Nanobody variants against a ChrR-like cupin domain

The target is a ChrR-like cupin domain-containing protein from Alphaproteobacteria.

Target sequence: MDLLNQDKHTWERYTGTSLGRTVDYSGTILGFHDDAHVDVLYRWAPNAYCHFHRHFAPASSIVLEGEFHVYDYVDGKEVGHRIRQVGDYSHTSGIEDHIEQGGPEGALVIFSLYAPDGVLTQRLDDDGSVMQTVTLDALKTKHTALL

Starting nanobody, numbered sequentially rather than by an antibody scheme: EVQLVESGGGLVQAGGSLRLFCAASGFTIKGYLLAWLRQAPGKRREWVADILIPTYKKYADSVKDRFTISRDNAKNTVSLQMNSLKPEDTAIYFCARADPEYAVPPKRTEDDYGYWGQGTQVTVSS

Predicted complex (target, then binder):
Amino acid sequence: MDLLNQDKHTWERYTGTSLGRTVDYSGTILGFHDDAHVDVLYRWAPNAYCHFHRHFAPASSIVLEGEFHVYDYVDGKEVGHRIRQVGDYSHTSGIEDHIEQGGPEGALVIFSLYAPDGVLTQRLDDDGSVMQTVTLDALKTKHTALL
Amino acid sequence: EVQLVESGGGLVQAGGSLRLFCAASGFTIKGYLLAWLRQAPGKRREWVADILIPTYKKYADSVKDRFTISRDNAKNTVSLQMNSLKPEDTAIYFCARADPEYAVPPKRTEDDYGYWGQGTQVTVSS
């Protein structure tokens, strides 16, 4: 599969505002594996963010293009900022609140998610209230409907 | 059709224990927020505990450290282990499911739940 040929993928674009920042990123589902794994390719517009969210599923990720910023939160406060360059590999397994950002040229990142309990993420409001729970089954249903 | 059926209620002396079970049918519980609520005579239903995944559980202060919520996705069941029971725990206990994964976070009131069991009576004598 040619991850870098963006014309070969069907992108879903997400826009809005989160934590007072412009949200503009897109995603495409690469595949579902063994009823617990999903691989997703995400693309951030230059200097733009995803939504503030709580991550439940263990995830491995690799930065493929651009520069990828991760802002970690505890009790509603920013506690860390990591900058990930092309080729950076990361694995996380704890429940974490964060928001991510594309660099000046945006970012392209592949994620491999493991959700044996069926929950991927929760989208959070600016005060940390849960606005949406994203499940593996809901993602499967949406993906099947697009084929 | 979505159904939730509670069992395991009964009469128990103060300091005793009970285990409640909720059997779900018509949907797979994996990925859903499941909860126990209770209704004492003359009162509104109150939230007791909820569980999203085995490692993400919440409890009302009045039952914390005495009650344990659990889920078994393979058996499609939720359970509530109730230890050190008090007369104040006397109520009808209900199993409930939050509405689907979109857009309305639980407020932990009866209005947050779209599906309910019929309830099981727990009576704690002094």

All structures here are computed, and the binding effects estimated from them have not been checked by experiment.

1. Q: What does Lys30Phe/Val104Pro, in the binder's CDR1 and CDR3 loops, do? A: Predicted affinity decreases sharply, so the starting design remains the parent on which changes are made. Lys30 hydrogen-bonds to the backbone of target Pro116 and lies against target Asp117 and Gly118, while Val104 grazes target Val130 and Met131. The variant cannot be placed reliably. Phenylalanine removes a side-chain hydrogen-bond donor and proline a backbone one, and either could matter.

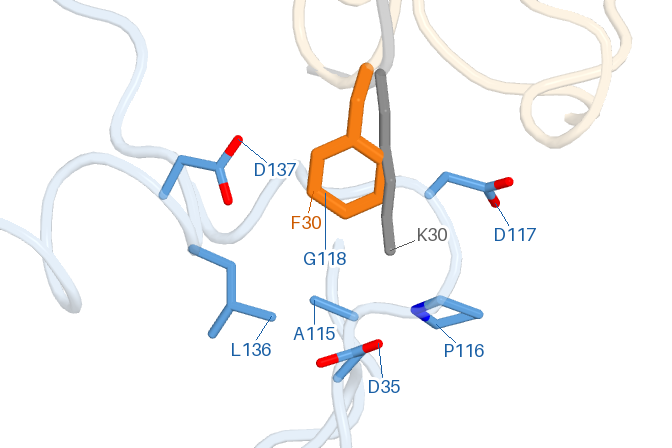
Lys30Phe near target Pro116, Asp117 and Gly118, with the old side chain gray, the new one orange and target residues blue. Throughout, dashed lines are the polar contacts of just the one model drawn; the text goes by what most predictions agree on, which may be fewer bonds.

2. Q: How does Leu52Lys/Tyr56Asn in CDR2 fare? A: It is expected to be a much weaker binder and is dropped. Leu52 rests on target Phe56 and Val119. Binder Tyr56 hydrogen-bonds to target Arg54 and fits against target Arg54, Phe56 and Ile95. No dependable complex emerges, but a charge and a small amide probably suit this largely hydrophobic patch poorly.

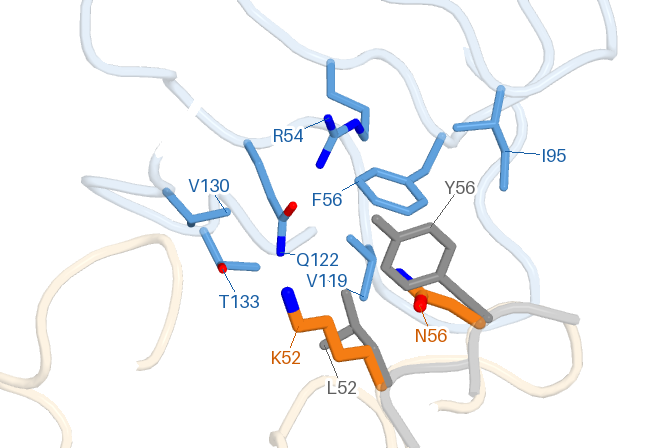
Leu52Lys/Tyr56Asn overlaid on the parent's pose, with target Arg54, Phe56, Ile95 and Val119.

3. Q: What happens with Tyr56Ile alone? A: The modelled interaction gets far weaker, and the parent stays. The new contacts are uncertain, but isoleucine has neither a hydroxyl to offer target Arg54 nor a broad ring to cover target Phe56 and Ile95. Hydrophobicity alone seems insufficient here.

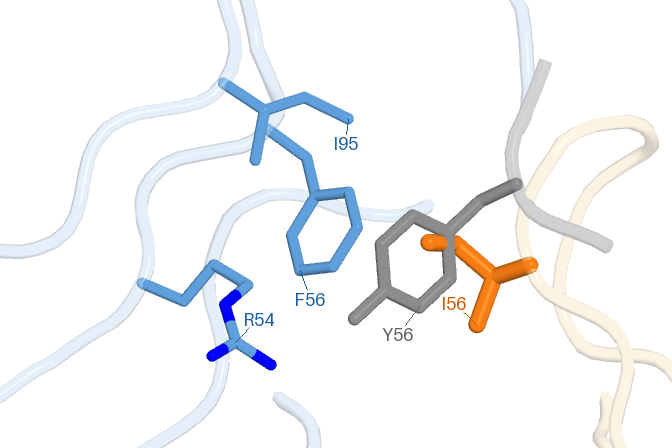
Tyr56Ile beside target Arg54, Phe56 and Ile95.

4. Q: How does Ile53Leu/Ala103Leu compare with the parent? A: It underperforms badly in silico and is set aside. Ile53 in CDR2 contacts target Asp117 and Val119, and Ala103 in CDR3 shares a backbone hydrogen bond with target Met131. The variant has no trustworthy placement. Altered branching at 53 or added bulk at 103 may spoil the fit.

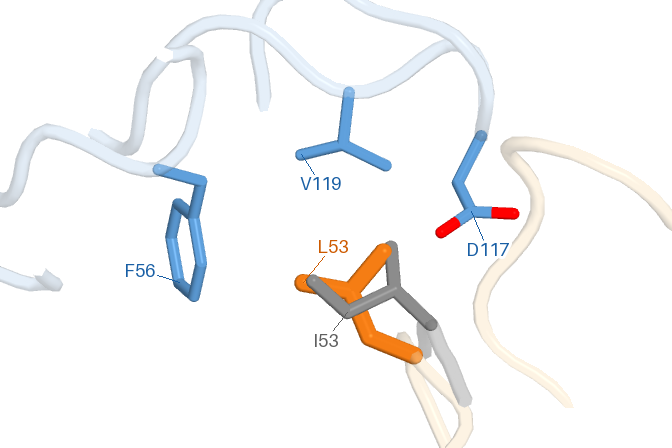
Ile53Leu with target Phe56, Asp117 and Val119.

5. Q: What follows from Gly31Gln in CDR1? A: It is predicted to diminish binding greatly, so glycine stays. Gly31 only brushes target Asp117, Gly118, Val119 and Thr135. The variant's binding geometry is unresolved, but glycine may permit a close approach or backbone shape that glutamine disfavors.

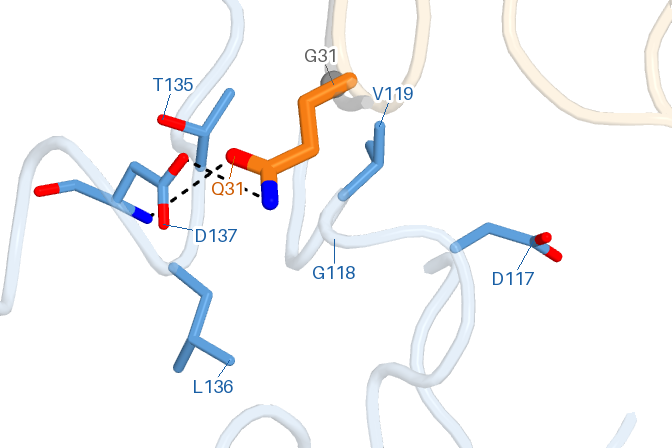
Gly31Gln among target Asp117, Gly118, Val119 and Thr135.

6. Q: What is the effect of Tyr56Val/Glu101Thr? A: Predicted affinity decreases, and neither change is kept. Glu101 in CDR3 makes only glancing contact with target Ala138, whereas binder Tyr56 engages target Arg54, Phe56 and Ile95. Losing the ring is the likelier cause, given trial 3, though there is no reliable structure to confirm it.

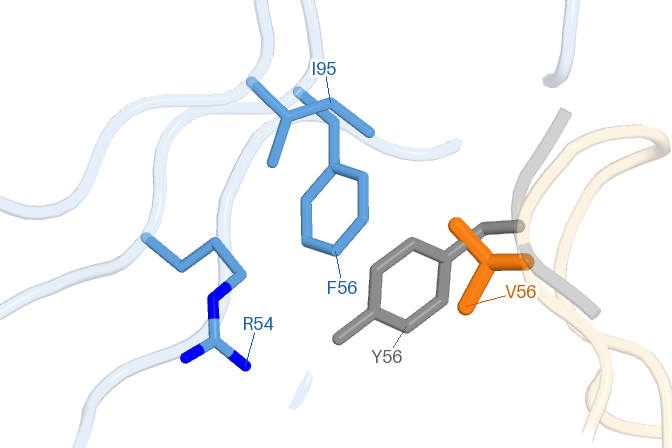
Tyr56Val next to target Arg54, Phe56 and Ile95.

7. Q: What does Pro106Val in CDR3 do? A: The modelled interaction gets stronger, and this variant becomes the parent. Pro106 has no consistent contact, while Val106 sits against target Val130 and forms a backbone-to-backbone hydrogen bond with it. Replacing proline frees a backbone NH, and valine favors extended conformations, which plausibly helps the loop pair with this target strand.

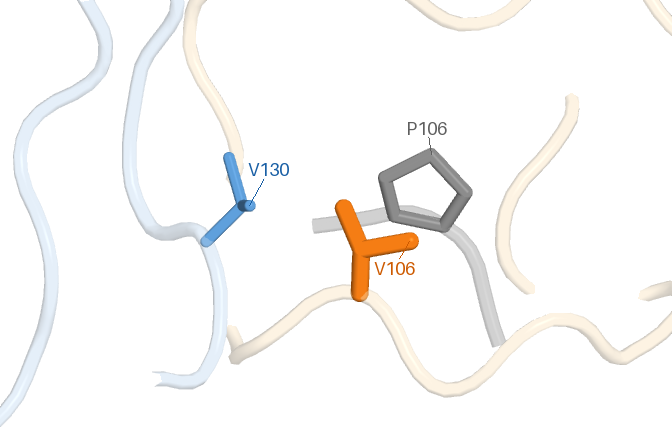
Pro106Val with target Val130.

8. Q: How does Pro54Leu in CDR2 fare? A: It is expected to be a far weaker binder, so Pro54 is retained. The proline lies against target Asp117, and where leucine would sit is uncertain. The compact ring may both fit this spot and shape the loop that presents binder Leu52, Ile53 and Tyr56.

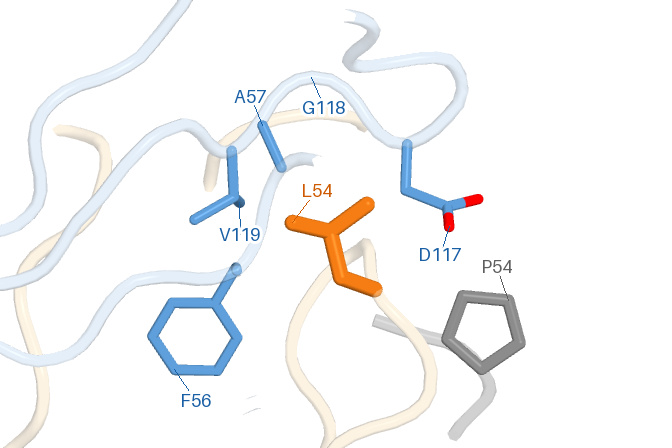
Pro54Leu overlaid on the parent's pose, near target Phe56, Asp117 and Val119.

9. Q: What comes of Tyr56Thr/Glu101Gln? A: The pair underperforms by a wide margin in silico and is discarded. In this parent, Glu101 only skims target Met131 and Gln132. The variant yields no clear binding mode, but threonine, despite its hydroxyl, is probably too short to reproduce tyrosine's contacts with target Arg54, Phe56 and Ile95.

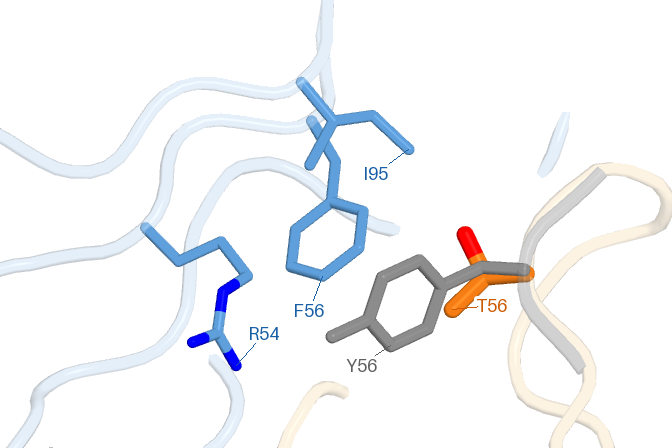
Tyr56Thr superimposed on the parent's pose, with target Arg54, Phe56 and Ile95.

10. Q: What does Tyr102Lys in CDR3 do? A: Predicted affinity is about unchanged, and the parent stays. Tyr102 lies along target Val130, Met131 and Gln132, sharing a backbone hydrogen bond with Met131. Lys102 keeps only a faint contact with that methionine, and binder Pro100 loses its contact with target Thr133. The contacts do not explain why these losses cost so little.

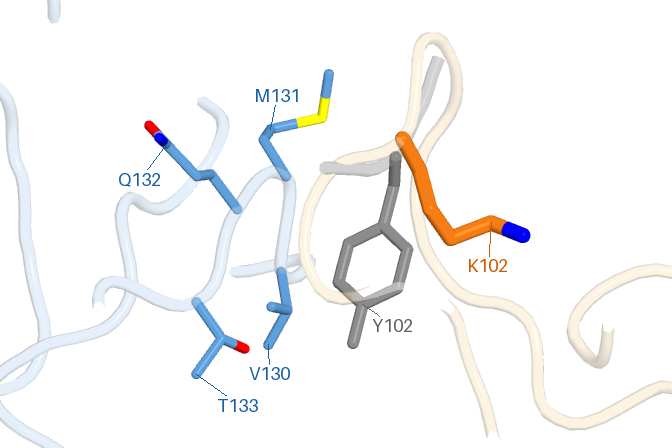
Tyr102Lys alongside target Val130, Met131, Gln132 and Thr133.

11. Q: How does Gly31Gln behave in the parent carrying Val106? A: The modelled interaction gets weaker, and glycine is kept. Here Gly31 shares a backbone hydrogen bond with target Asp117. Gln31 instead contacts target Gly118, Thr135 and Asp137, hydrogen-bonding to the last. Meanwhile, binder Lys30 loses contact with target Gly118, and binder Pro105 with target Ser129. The new contacts apparently do not repay the disturbance of accommodating a side chain.

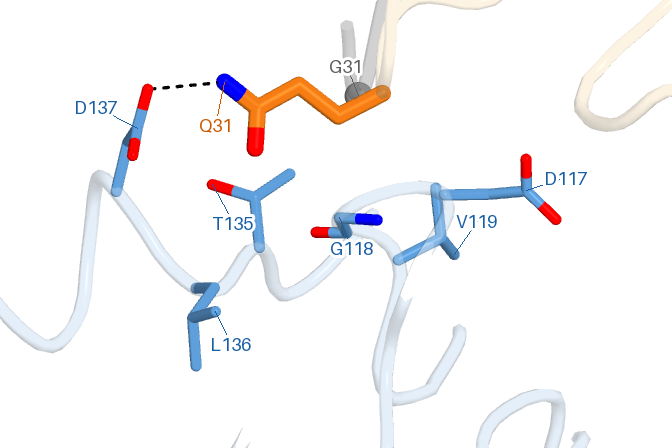
Gly31Gln with target Asp117, Gly118, Thr135 and Asp137.

12. Q: What is the effect of Pro105Arg/Tyr113Phe in CDR3? A: It is predicted to boost binding greatly, and both changes enter the parent. Pro105 rests against target Ser129 and Met131, whereas Arg105 only grazes the serine. Neither residue at 113 makes a lasting contact. The gains lie nearby: binder Val104 takes over the backbone hydrogen bond with target Val130, while binder Val106 leaves that residue to contact target Gly128 and hydrogen-bond through its backbone to target Ser129. Removing proline may let the loop realign along the strand, but neither change is tested alone.

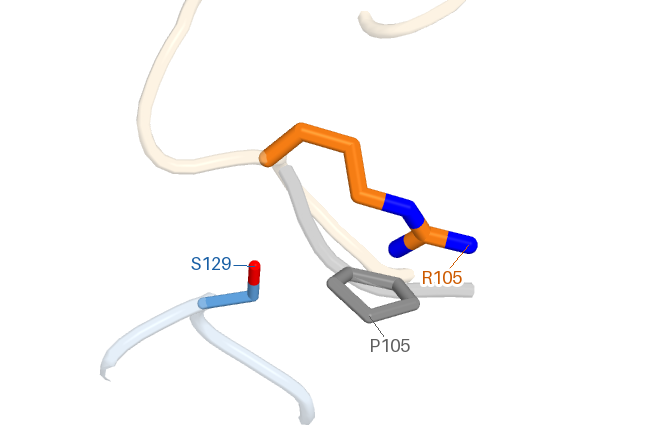
Pro105Arg near target Ser129, with the old binder overlaid on the new pose.

13. Q: How does Ala103Pro compare with the parent? A: It outperforms the parent in silico and is carried forward. Both alanine and proline lie against target Met131, so the contacts do not explain the gain. Ala103 no longer makes its original backbone hydrogen bond in this parent, and proline may steady a shape the loop already adopts.

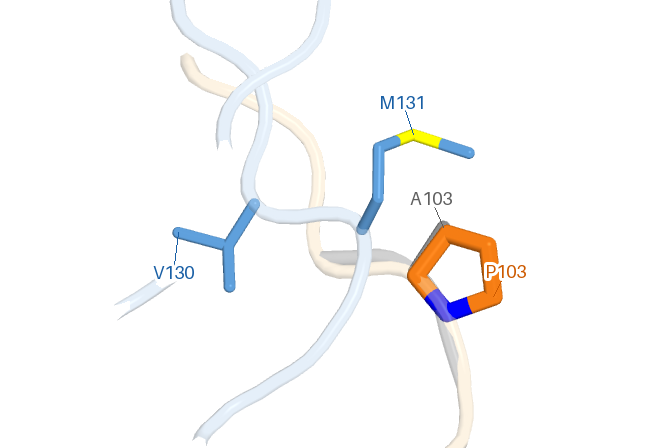
Ala103Pro beside target Val130 and Met131.

14. Q: What happens with Lys30Tyr/Glu101Asn? A: Predicted affinity decreases, and the pair is dropped. Lys30 contacts target Asp117, while Tyr30 spreads over target Pro116, Asp117 and Gly118 and hydrogen-bonds to the backbone of target Ala115 and Gly118. Asn101 retains Glu101's hydrogen bond to target Gln132 but loses the packing against it. That loss, or removing a positive charge near target Asp117, may outweigh tyrosine's added contacts.

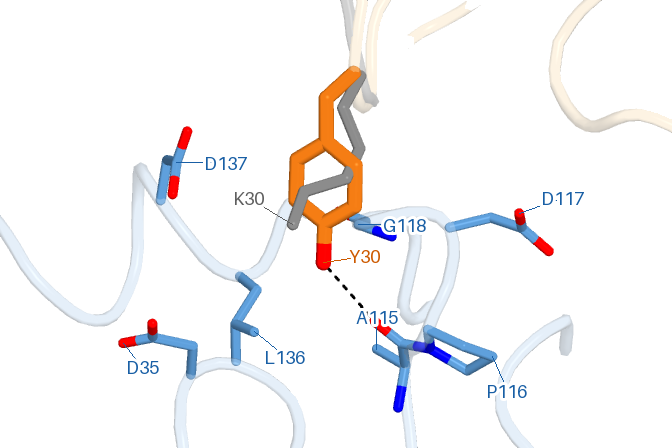
Lys30Tyr with target Ala115, Pro116, Asp117 and Gly118.

15. Q: What does Gly31Asn/Ile53Arg do? A: The modelled interaction gets much weaker, and the parent stands. Gly31 bonds to the backbone of target Asp117, and Ile53 fits against target Asp117 and Val119. The variant cannot be positioned with confidence. Asparagine may crowd the target loop, and arginine, though opposite in charge to the aspartate, may be a poor partner for the valine.

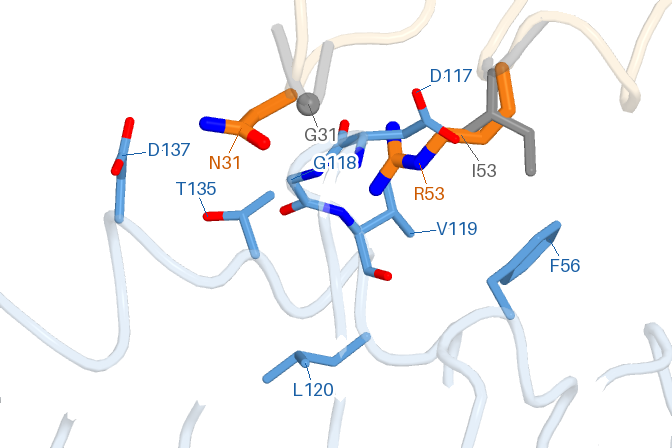
Gly31Asn/Ile53Arg overlaid on the parent's pose, with target Phe56, Asp117, Gly118 and Val119.

The best design overall is the parent left by trial 13, carrying Ala103Pro/Pro105Arg/Pro106Val/Tyr113Phe. It is expected to be a much stronger binder than the start, and its interface is modelled with confidence.

Final sequence: EVQLVESGGGLVQAGGSLRLFCAASGFTIKGYLLAWLRQAPGKRREWVADILIPTYKKYADSVKDRFTISRDNAKNTVSLQMNSLKPEDTAIYFCARADPEYPVRVKRTEDDFGYWGQGTQVTVSS

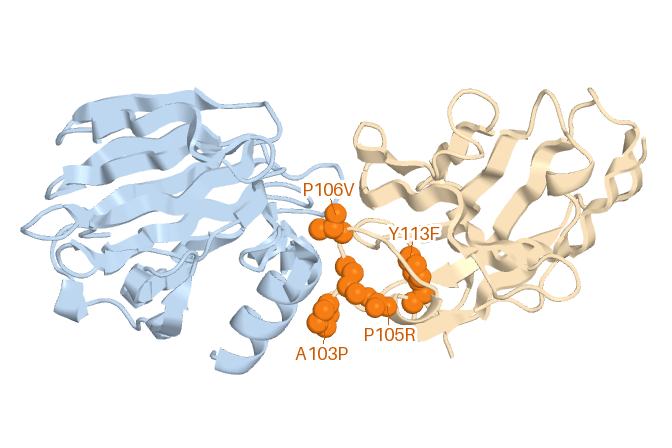
The whole final complex, with the target pale blue, the binder pale orange and side chains that differ from the start as orange spheres.

The predictions favor keeping CDR1 and CDR2 closely fitted to the target. Against the target loop around Asp117, that means glycine at binder position 31, proline at 54 and probably lysine at 30. Over target Arg54, Phe56, Ile95 and Val119, it means tyrosine at binder position 56, with hydrophobic Leu52 and Ile53 alongside. The evidence for positions 30, 52 and 53 comes only from paired changes.

In CDR3, the predictions favor a backbone that pairs with the target strand from Gly128 to Thr133. Binder Pro100, Val104 and Val106 make backbone hydrogen bonds to target Thr133, Val130 and Ser129, respectively, while binder Glu101 bonds to target Gln132 and binder Pro103 rests on target Met131. Valine is preferred to proline at 106, Arg105 and Phe113 are favored as a pair, and position 102 tolerates lysine in the parent where it is tried.

The modelled results argue against a side chain at 31, small nonaromatic residues at 56 and, less certainly, charges at 52 or 53 and aromatics at 30. Proline has to be judged by position: it is favored at 54 and 103, but appears best avoided from 104 to 106, where the binder's backbone meets the target strand.